Scientist: The target is a MarR family winged helix-turn-helix transcriptional regulator from Alphaproteobacteria.

Target sequence: MTELSSTDAASYRQVTDICKAPDMSNEQAASRIGDPYATIGFALKQAQQALRTRLDFGLREIGLTTSQYAVLASLEAETGASNAVLARRAFVTPQSMQAILVGLERAGFIARTAHPEHRRVQRTELTASGRGVLEMASGIVADAEARVRNAAAPLDTLEVTAMLLRLAKALR

Starting minibinder sequence: SSEEERRREEELERLIRRFVRLMKRFYRFRREGGPGNREAMKRLMAEAKKVLKRMKKVAKGNKELQKQTKVYARIFKVQEKKLQ

Here is the predicted structure of the unmutated complex.
């Protein structure tokens, strides 16, 4: 007894309908979602996963995770940023952020001191070592961004970026 | 003295910047490829090794500076192995 796999691309044709009209209307474009792998959503997932994989491998060569890079980059942009701000920018939970900060402090990339006005709040600042490794990481990120630009040519990646940000806002 | 320790910290920071500049040039050559790039990369790694040795001397006897130096030593070692 052989059972069909739900992940088998051939078997997904159980609703196969020769419904592709010879119609060139924009209304018919929406009906072409018979192949889930041709959607913009799947394309976005593929691109994001490929970029993440490249960044993970590149940053690993200098001893950083992608989350550690995001935290260091956020601190360069805003010295003394709160843990809550850092967590949002790094796309991690507050619990995960605490673990990241401990690791960065242990590595000597950051220093945490008491806030001068609010003793229970800690300020987090980059060390010289942290600035050095961040500069190297930024080069790795820039190389990945250049590869994206080359693949997108002749499209203007500033326009692509703006479009992706509009999508993110619309889908919240 | 505290002045001596401050001078050591400043010297280590200068050495870190030099190390980073050498490694950024190393990565550029590796990315671009081309004839002669392997020799340029070997020369840059040799210079980076000299800087790393100076960093270790400056950090000697100071656990915080040694911790920072170990990070860069690890980075160097990873890239040295990949060059071979």
């Amino acid at each position: 007894m052989t059972e069909l796999s739900s992940t088998d691309a051939a078997s997904y044709r159980q609703v196969t309908d020769i419904c592709k009209a010879p119609d060139m209307s924009n209304e018919q474009a929406a009906s072409r979602i018979g192949d889930p792998y041709a959607t913009i959503g799947f394309a976005l997932k593929q691109a994001q996963q490929a970029l993440r994989t490249r960044l993970d491998f590149g940053l690993r060569e200098i001893g950083l995770t992608t989350s550690q890079y995001a935290v260091l980059a956020s601190l360069e942009a805003e010295t003394g940023a709160s843990n809550a701000v850092l967590a949002r920018r790094a796309f991690v939970t507050p619990q995960s952020m605490q673990a990241i900060l401990v690791g960065l402090e242990r590595a000597g990339f950051i220093a945490r001191t008491a806030h001068p006005e609010h003793r229970r709040v800690q300020r987090t600042e980059l060390t010289a070592s942290g600035r050095g490794v961040l500069e190297m990481a930024s080069g790795i990120v820039a190389d990945a961004e250049a590869r994206v630009r080359n693949a997108a040519a002749p499209l203007d990646t500033l326009e692509v970026t703006a479009m992706l940000l509009r999508l993110a806002k619309a889908l919240r | 003295s505290s002045e001596e320790e401050r001078r050591r910290e400043e010297e280590l920071e200068r050495l870190i910047r030099r190390f980073v500049r050498l490694m950024k040039r190393f990565y550029r050559f590796r990315r671009e490829g081309g004839p002669g790039n392997r020799e340029a990369m070997k020369r840059l790694m040799a210079e980076a090794k000299k800087v790393l040795k100076r960093m270790k001397k400056v950090a000697k006897g100071n656990k915080e500076l040694q911790k920072q130096t170990k990070v860069y030593a690890r980075i160097f070692k990873v890239q040295e192995k990949k060059l071979q």

Colleague: All structures and binding effects here are computed, and would need experiments to confirm them.

Scientist: The first round is Lys82→Gly in the binder's third helix, where the lysine forms a salt bridge with target Glu61. What happens?

Colleague: Predicted binding is essentially unchanged, so the starting design remains the incumbent, the one to beat. Glycine makes no lasting target contact, which suggests the bridge is dispensable.

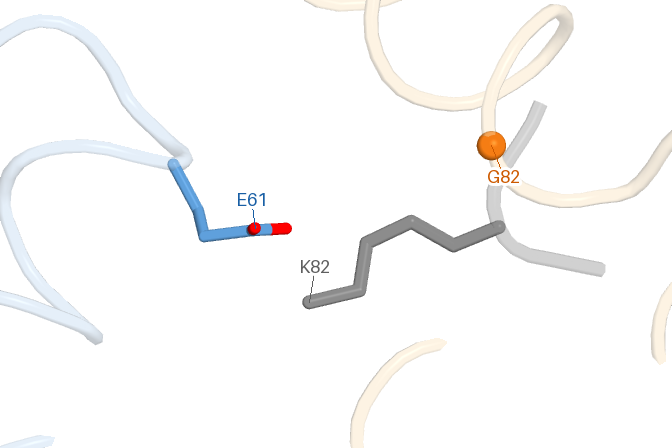
Binder Lys82→Gly beside target Glu61, with the old side chain gray, the new one orange and the target blue. In every panel, a dashed line is a polar contact in that particular model; the text goes by what most predictions agree on, which may be fewer bonds.

Scientist: What about Gln68→Asp in the same helix? The glutamine rests against target Ser129.

Colleague: That is predicted to bind far worse. No reliable bound arrangement emerges; perhaps this spot tolerates a negative charge poorly.

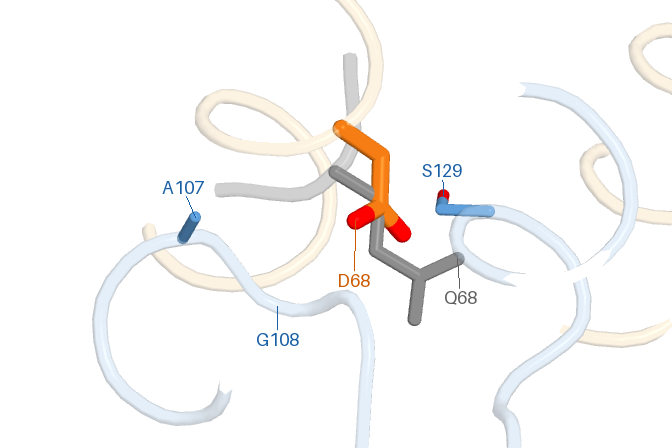
Binder Gln68→Asp with target Ala107, Gly108 and Ser129.

Scientist: In the binder's first helix, Val20 sits against target Gly132, Glu135 and Met136. How does Val20→Leu fare?

Colleague: Predicted binding is much weaker, and the binder's placement becomes uncertain. The target glycine lets a helix approach closely, probably leaving too little room for leucine.

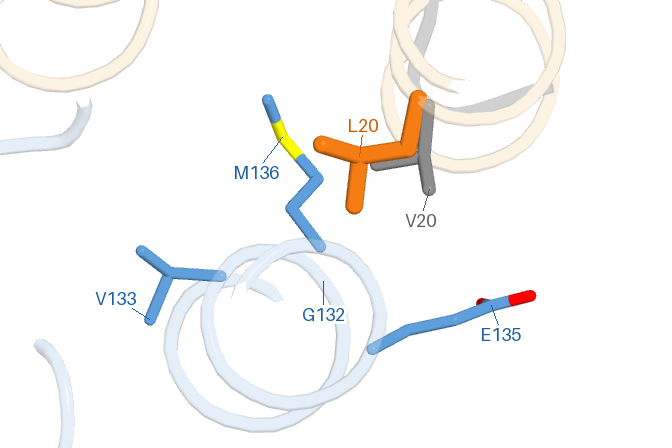
Binder Val20→Leu overlaid on the incumbent's pose, with target Gly132, Val133, Glu135 and Met136.

Scientist: And Val20→Trp, facing those same three target residues?

Colleague: It is predicted to destabilize the complex severely, with no dependable pose. Both larger side chains lose, consistent with a tight space that suits valine.

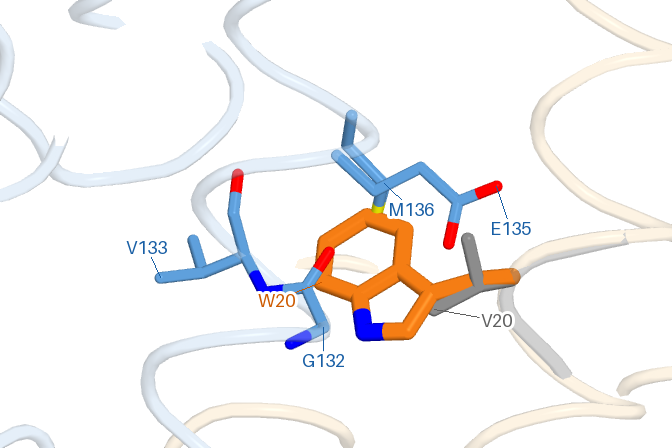
Binder Val20→Trp overlaid on the incumbent's pose, with target Gly132, Val133, Glu135 and Met136.

Scientist: One turn away, binder Ile16 contacts target Ser129. What does Ile16→Val do?

Colleague: Predicted binding is reduced. Valine only grazes target Ala128 and Ser129, although binder Gln68 gains a hydrogen bond to that serine. Shortening the side chain probably sacrifices useful packing.

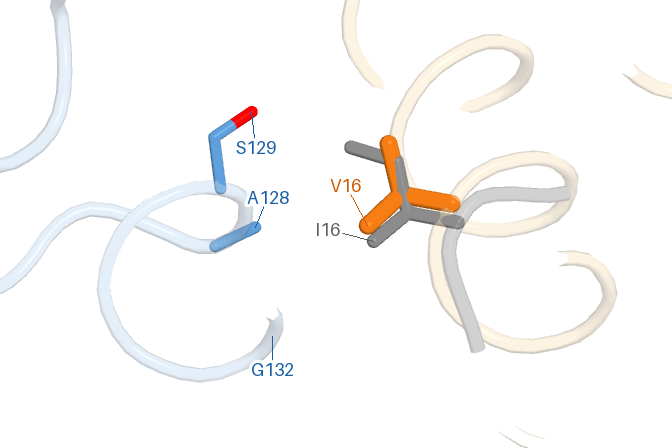
Binder Ile16→Val with target Ala128, Ser129 and Gly132.

Scientist: Next is Glu64→Ser in the binder's third helix. The glutamate has no persistent target contact.

Colleague: Predicted binding stays about level, and the replacement is not kept. Serine doesn't engage the target either, so this position seems to contribute little.

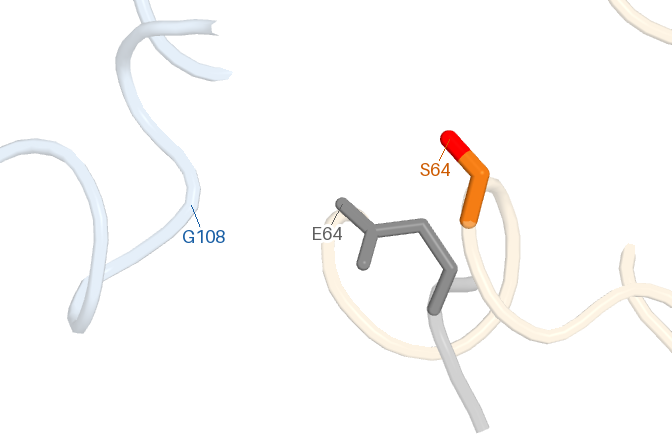
Binder Glu64→Ser with target Gly108.

Scientist: Arg31, in the binder's first helix, lies against target Asp143 and forms a salt bridge with it. What comes of Arg31→Tyr?

Colleague: The variant is predicted to bind much worse and cannot be placed reliably. Tyrosine has no positive charge to offer the aspartate, though its rigid ring could also be at fault.

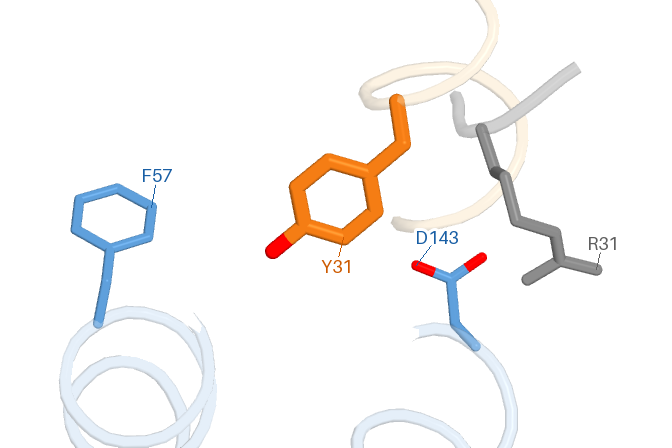
Binder Arg31→Tyr with target Phe57 and Asp143.

Scientist: How about Ile75→Leu in the binder's third helix, where isoleucine touches target Ile62?

Colleague: Predicted binding is weaker. Leucine still meets target Ile62 and also reaches Met136, so the contacts don't explain the loss. Isoleucine's branching may simply fit this hydrophobic patch better.

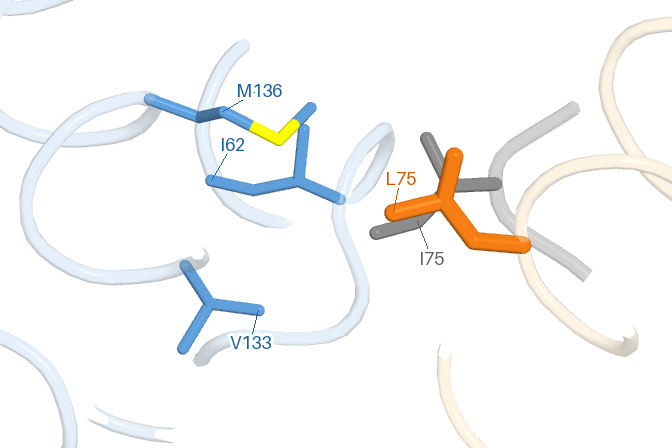
Binder Ile75→Leu with target Ile62, Val133 and Met136.

Scientist: Nearby, binder Tyr72 leans on target Ser129 and hydrogen-bonds to the backbone of Ser129 and Val133. What follows from Tyr72→Lys?

Colleague: Predicted binding is sharply reduced, with no trustworthy pose. A flexible, positive side chain may be unable to reproduce the ring's packing and the hydroxyl's bonds.

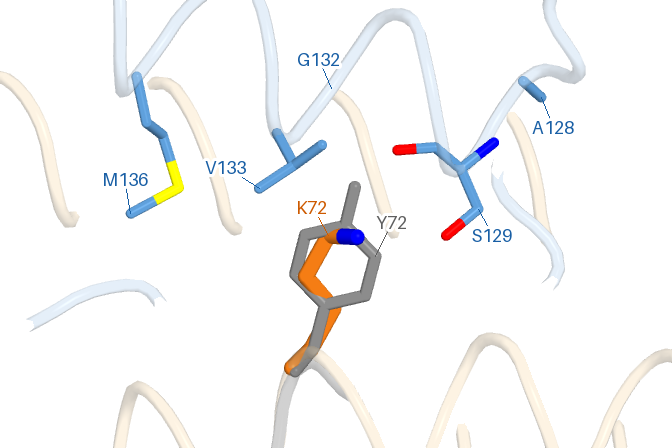
Binder Tyr72→Lys overlaid on the incumbent's pose, with target Ser129, Gly132 and Val133.

Scientist: And if that tyrosine, with its bonds to the target backbone, undergoes Tyr72→Glu?

Colleague: Predicted binding is about the same, so tyrosine stays. Glutamate hydrogen-bonds to target Ser129. Meanwhile binder Gln68 gains packing against target Thr127, a hydrogen bond to the backbone of target Ala128, and another from its own backbone to Ser129. These may compensate for the missing ring.

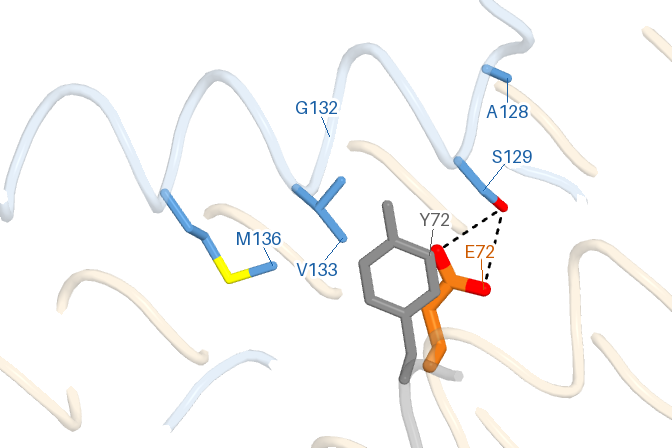
Binder Tyr72→Glu with target Ala128, Ser129 and Val133.

Scientist: Back at the binder glutamine that rests on target Ser129, what does Gln68→Glu give?

Colleague: It is predicted to destabilize the complex greatly, leaving the pose unresolved. Glutamate is nearly glutamine's shape, so together with the aspartate result, this points to negative charge as the problem.

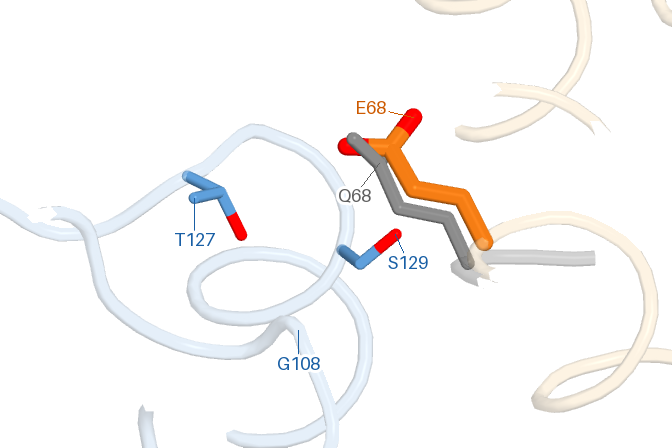
Binder Gln68→Glu with target Gly108, Thr127 and Ser129.

Scientist: Its neighbor, binder Lys67, just brushes target Glu105, Arg106, Ala107 and Gly108. What about Lys67→Asp?

Colleague: That is predicted to bind worse, and its contacts are uncertain. A target helix ends there, and its exposed carbonyls, along with Glu105, may prefer a positive neighbor.

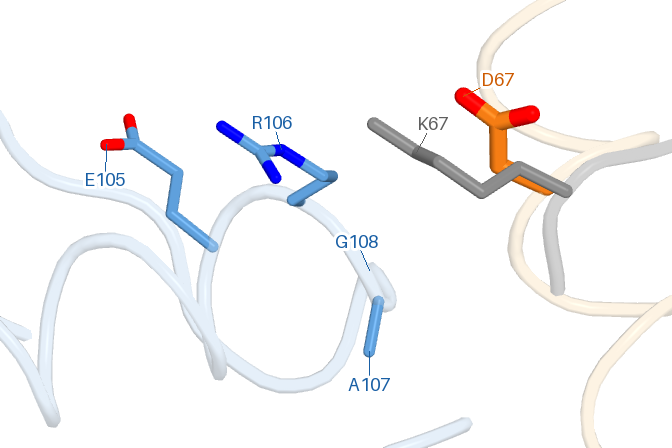
Binder Lys67→Asp with target Glu105, Arg106, Ala107 and Gly108.

Scientist: This round is Ile16→His, replacing the binder isoleucine that meets target Ser129.

Colleague: Predicted binding is far weaker, with no convincing placement. A polar ring probably fits poorly here; considering valine too, the site seems to favor an aliphatic side chain with enough reach.

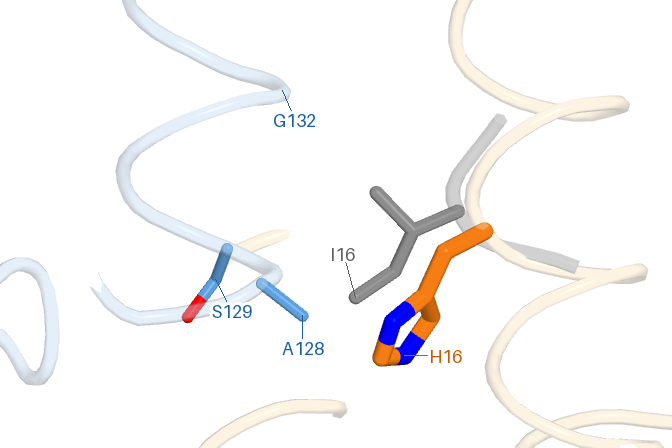
Binder Ile16→His with target Ala128, Ser129 and Gly132.

Scientist: What does Lys82→Arg do, at the binder's salt bridge to target Glu61?

Colleague: It leaves predicted binding effectively unchanged, and the starting design is still the incumbent. Arginine keeps the bridge and adds packing against Glu61. With glycine doing about as well, this position appears permissive.

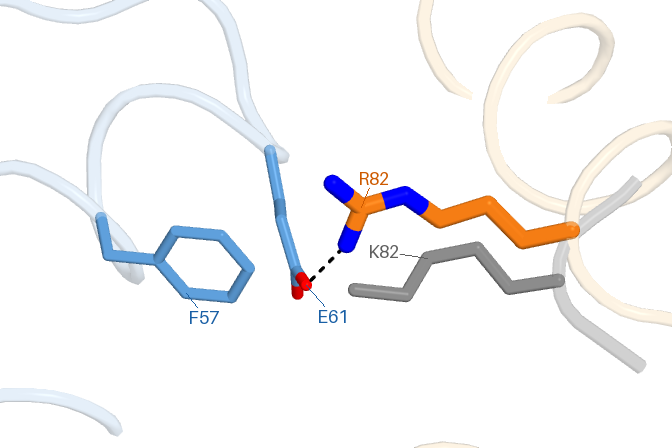
Binder Lys82→Arg with target Phe57 and Glu61.

Scientist: Arg30, in the binder's first helix, also forms a salt bridge with target Glu61. How does Arg30→Asn fare?

Colleague: Predicted binding is improved, and this becomes the incumbent. Asparagine has no stable target contact, but binder Val78 now settles against Glu61. Removing the long arginine may allow closer packing, and exposed salt bridges often contribute little because water competes for both charges.

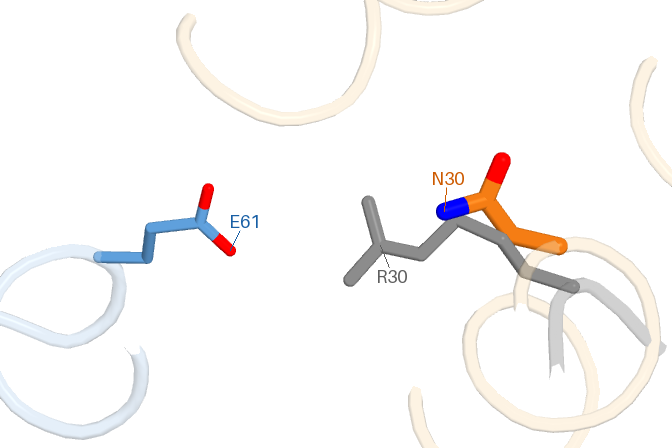
Binder Arg30→Asn with target Glu61.

Scientist: With Asn30 in place, binder Gln68 touches target Ser129 and hydrogen-bonds to its backbone. What happens with Gln68→Trp?

Colleague: The replacement is predicted to stabilize the complex, and it joins Asn30 in the incumbent. Tryptophan spreads across target Thr127, Ala128 and Ser129, while its own backbone hydrogen-bonds to Ser129. Binder Lys67 loses its packing against target Ala107. The broad ring probably helps by covering more surface without bringing a negative charge.

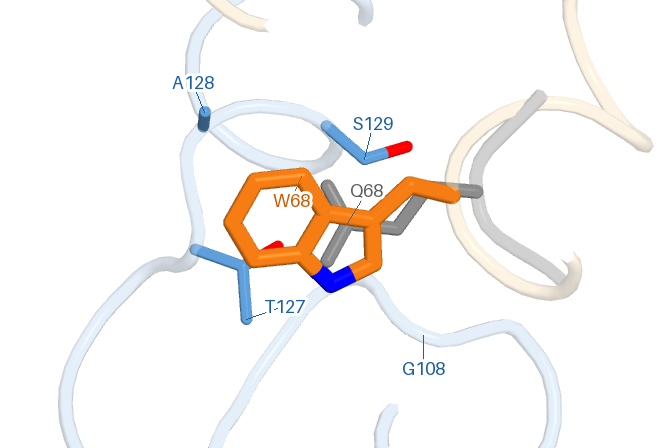
Binder Gln68→Trp with target Gly108, Thr127, Ala128 and Ser129.

Scientist: Binder Tyr72 now lies against target Ser129 and Gly132, still bonding to the backbone of Ser129 and Val133. What about Tyr72→Gln?

Colleague: It is predicted to bind far worse, with no well-defined pose, so tyrosine stays. Glutamate's earlier tolerance may have depended on its charge or on binder Gln68, now gone, but these rounds don't separate those possibilities.

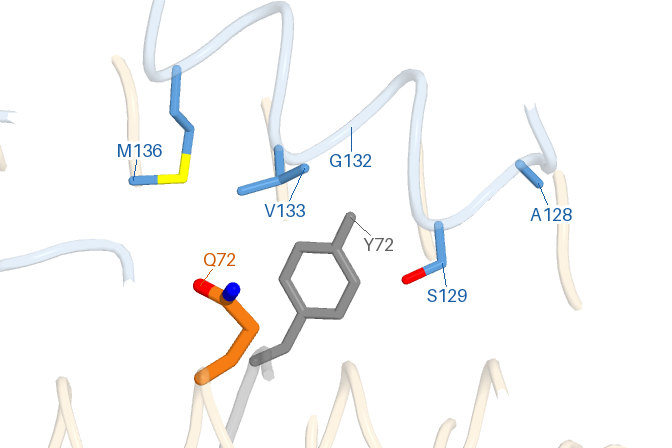
Binder Tyr72→Gln overlaid on the incumbent's pose, with target Ser129, Gly132 and Val133.

Scientist: And Lys67→Tyr, where the binder lysine now rests on target Gly108?

Colleague: Predicted binding is greatly reduced. Tyrosine contacts target Ala107 and hydrogen-bonds to the backbone of target Arg106, but the backbone of binder Trp68 loses its bond to target Ser129. That loss, or the missing positive charge, may outweigh the new contacts.

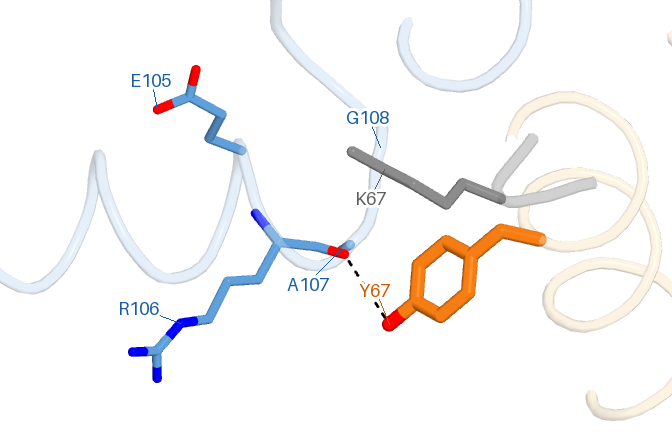
Binder Lys67→Tyr with target Glu105, Arg106, Ala107 and Gly108.

Scientist: Which design comes out best overall?

Colleague: The one carrying Arg30→Asn and Gln68→Trp. It is predicted to bind far better than the start, and its interface is modelled with confidence.

Its sequence: SSEEERRREEELERLIRRFVRLMKRFYRFNREGGPGNREAMKRLMAEAKKVLKRMKKVAKGNKELQKWTKVYARIFKVQEKKLQ

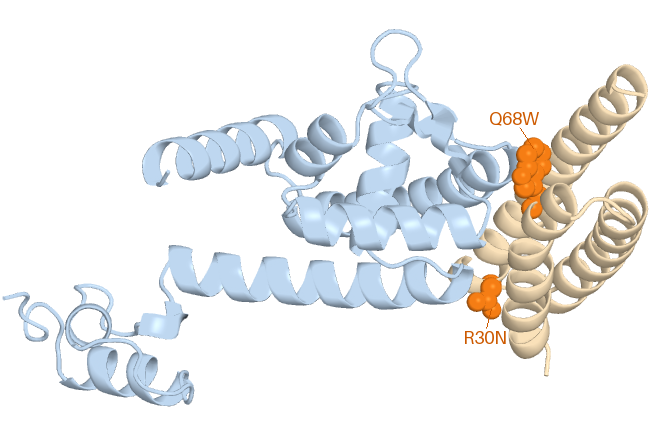
The whole final complex, with the target pale blue, the binder pale orange and the side chains that differ from the start as orange spheres.

Scientist: So what does this target want from a binder?

Colleague: The predictions favor two binder helices fitted closely around the target's Ala128 to Met136 stretch. On the first, they favor isoleucine's reach at 16, a compact valine at 20, and Arg31 paired with target Asp143. At 30, short, neutral asparagine is preferred to arginine.

On the binder's third helix, they favor lysine at 67, a broad, neutral tryptophan at 68, Tyr72 bonding to the target backbone, and Ile75 against target Ile62 and Met136. Binder positions 64 and 82 appear tolerant. Binder Glu13 and Lys24 form salt bridges with target Arg131 and Glu135, and binder Met23 and Val71 touch target Met136 and Phe109, respectively, though no round tests their importance.

In the binder, the predictions argue against extra bulk at 20, valine or histidine at 16, tyrosine at 31, acidic residues at 68, aspartate or tyrosine at 67, lysine or glutamine at 72, and leucine at 75. An added contact alone is no assurance of stronger predicted binding.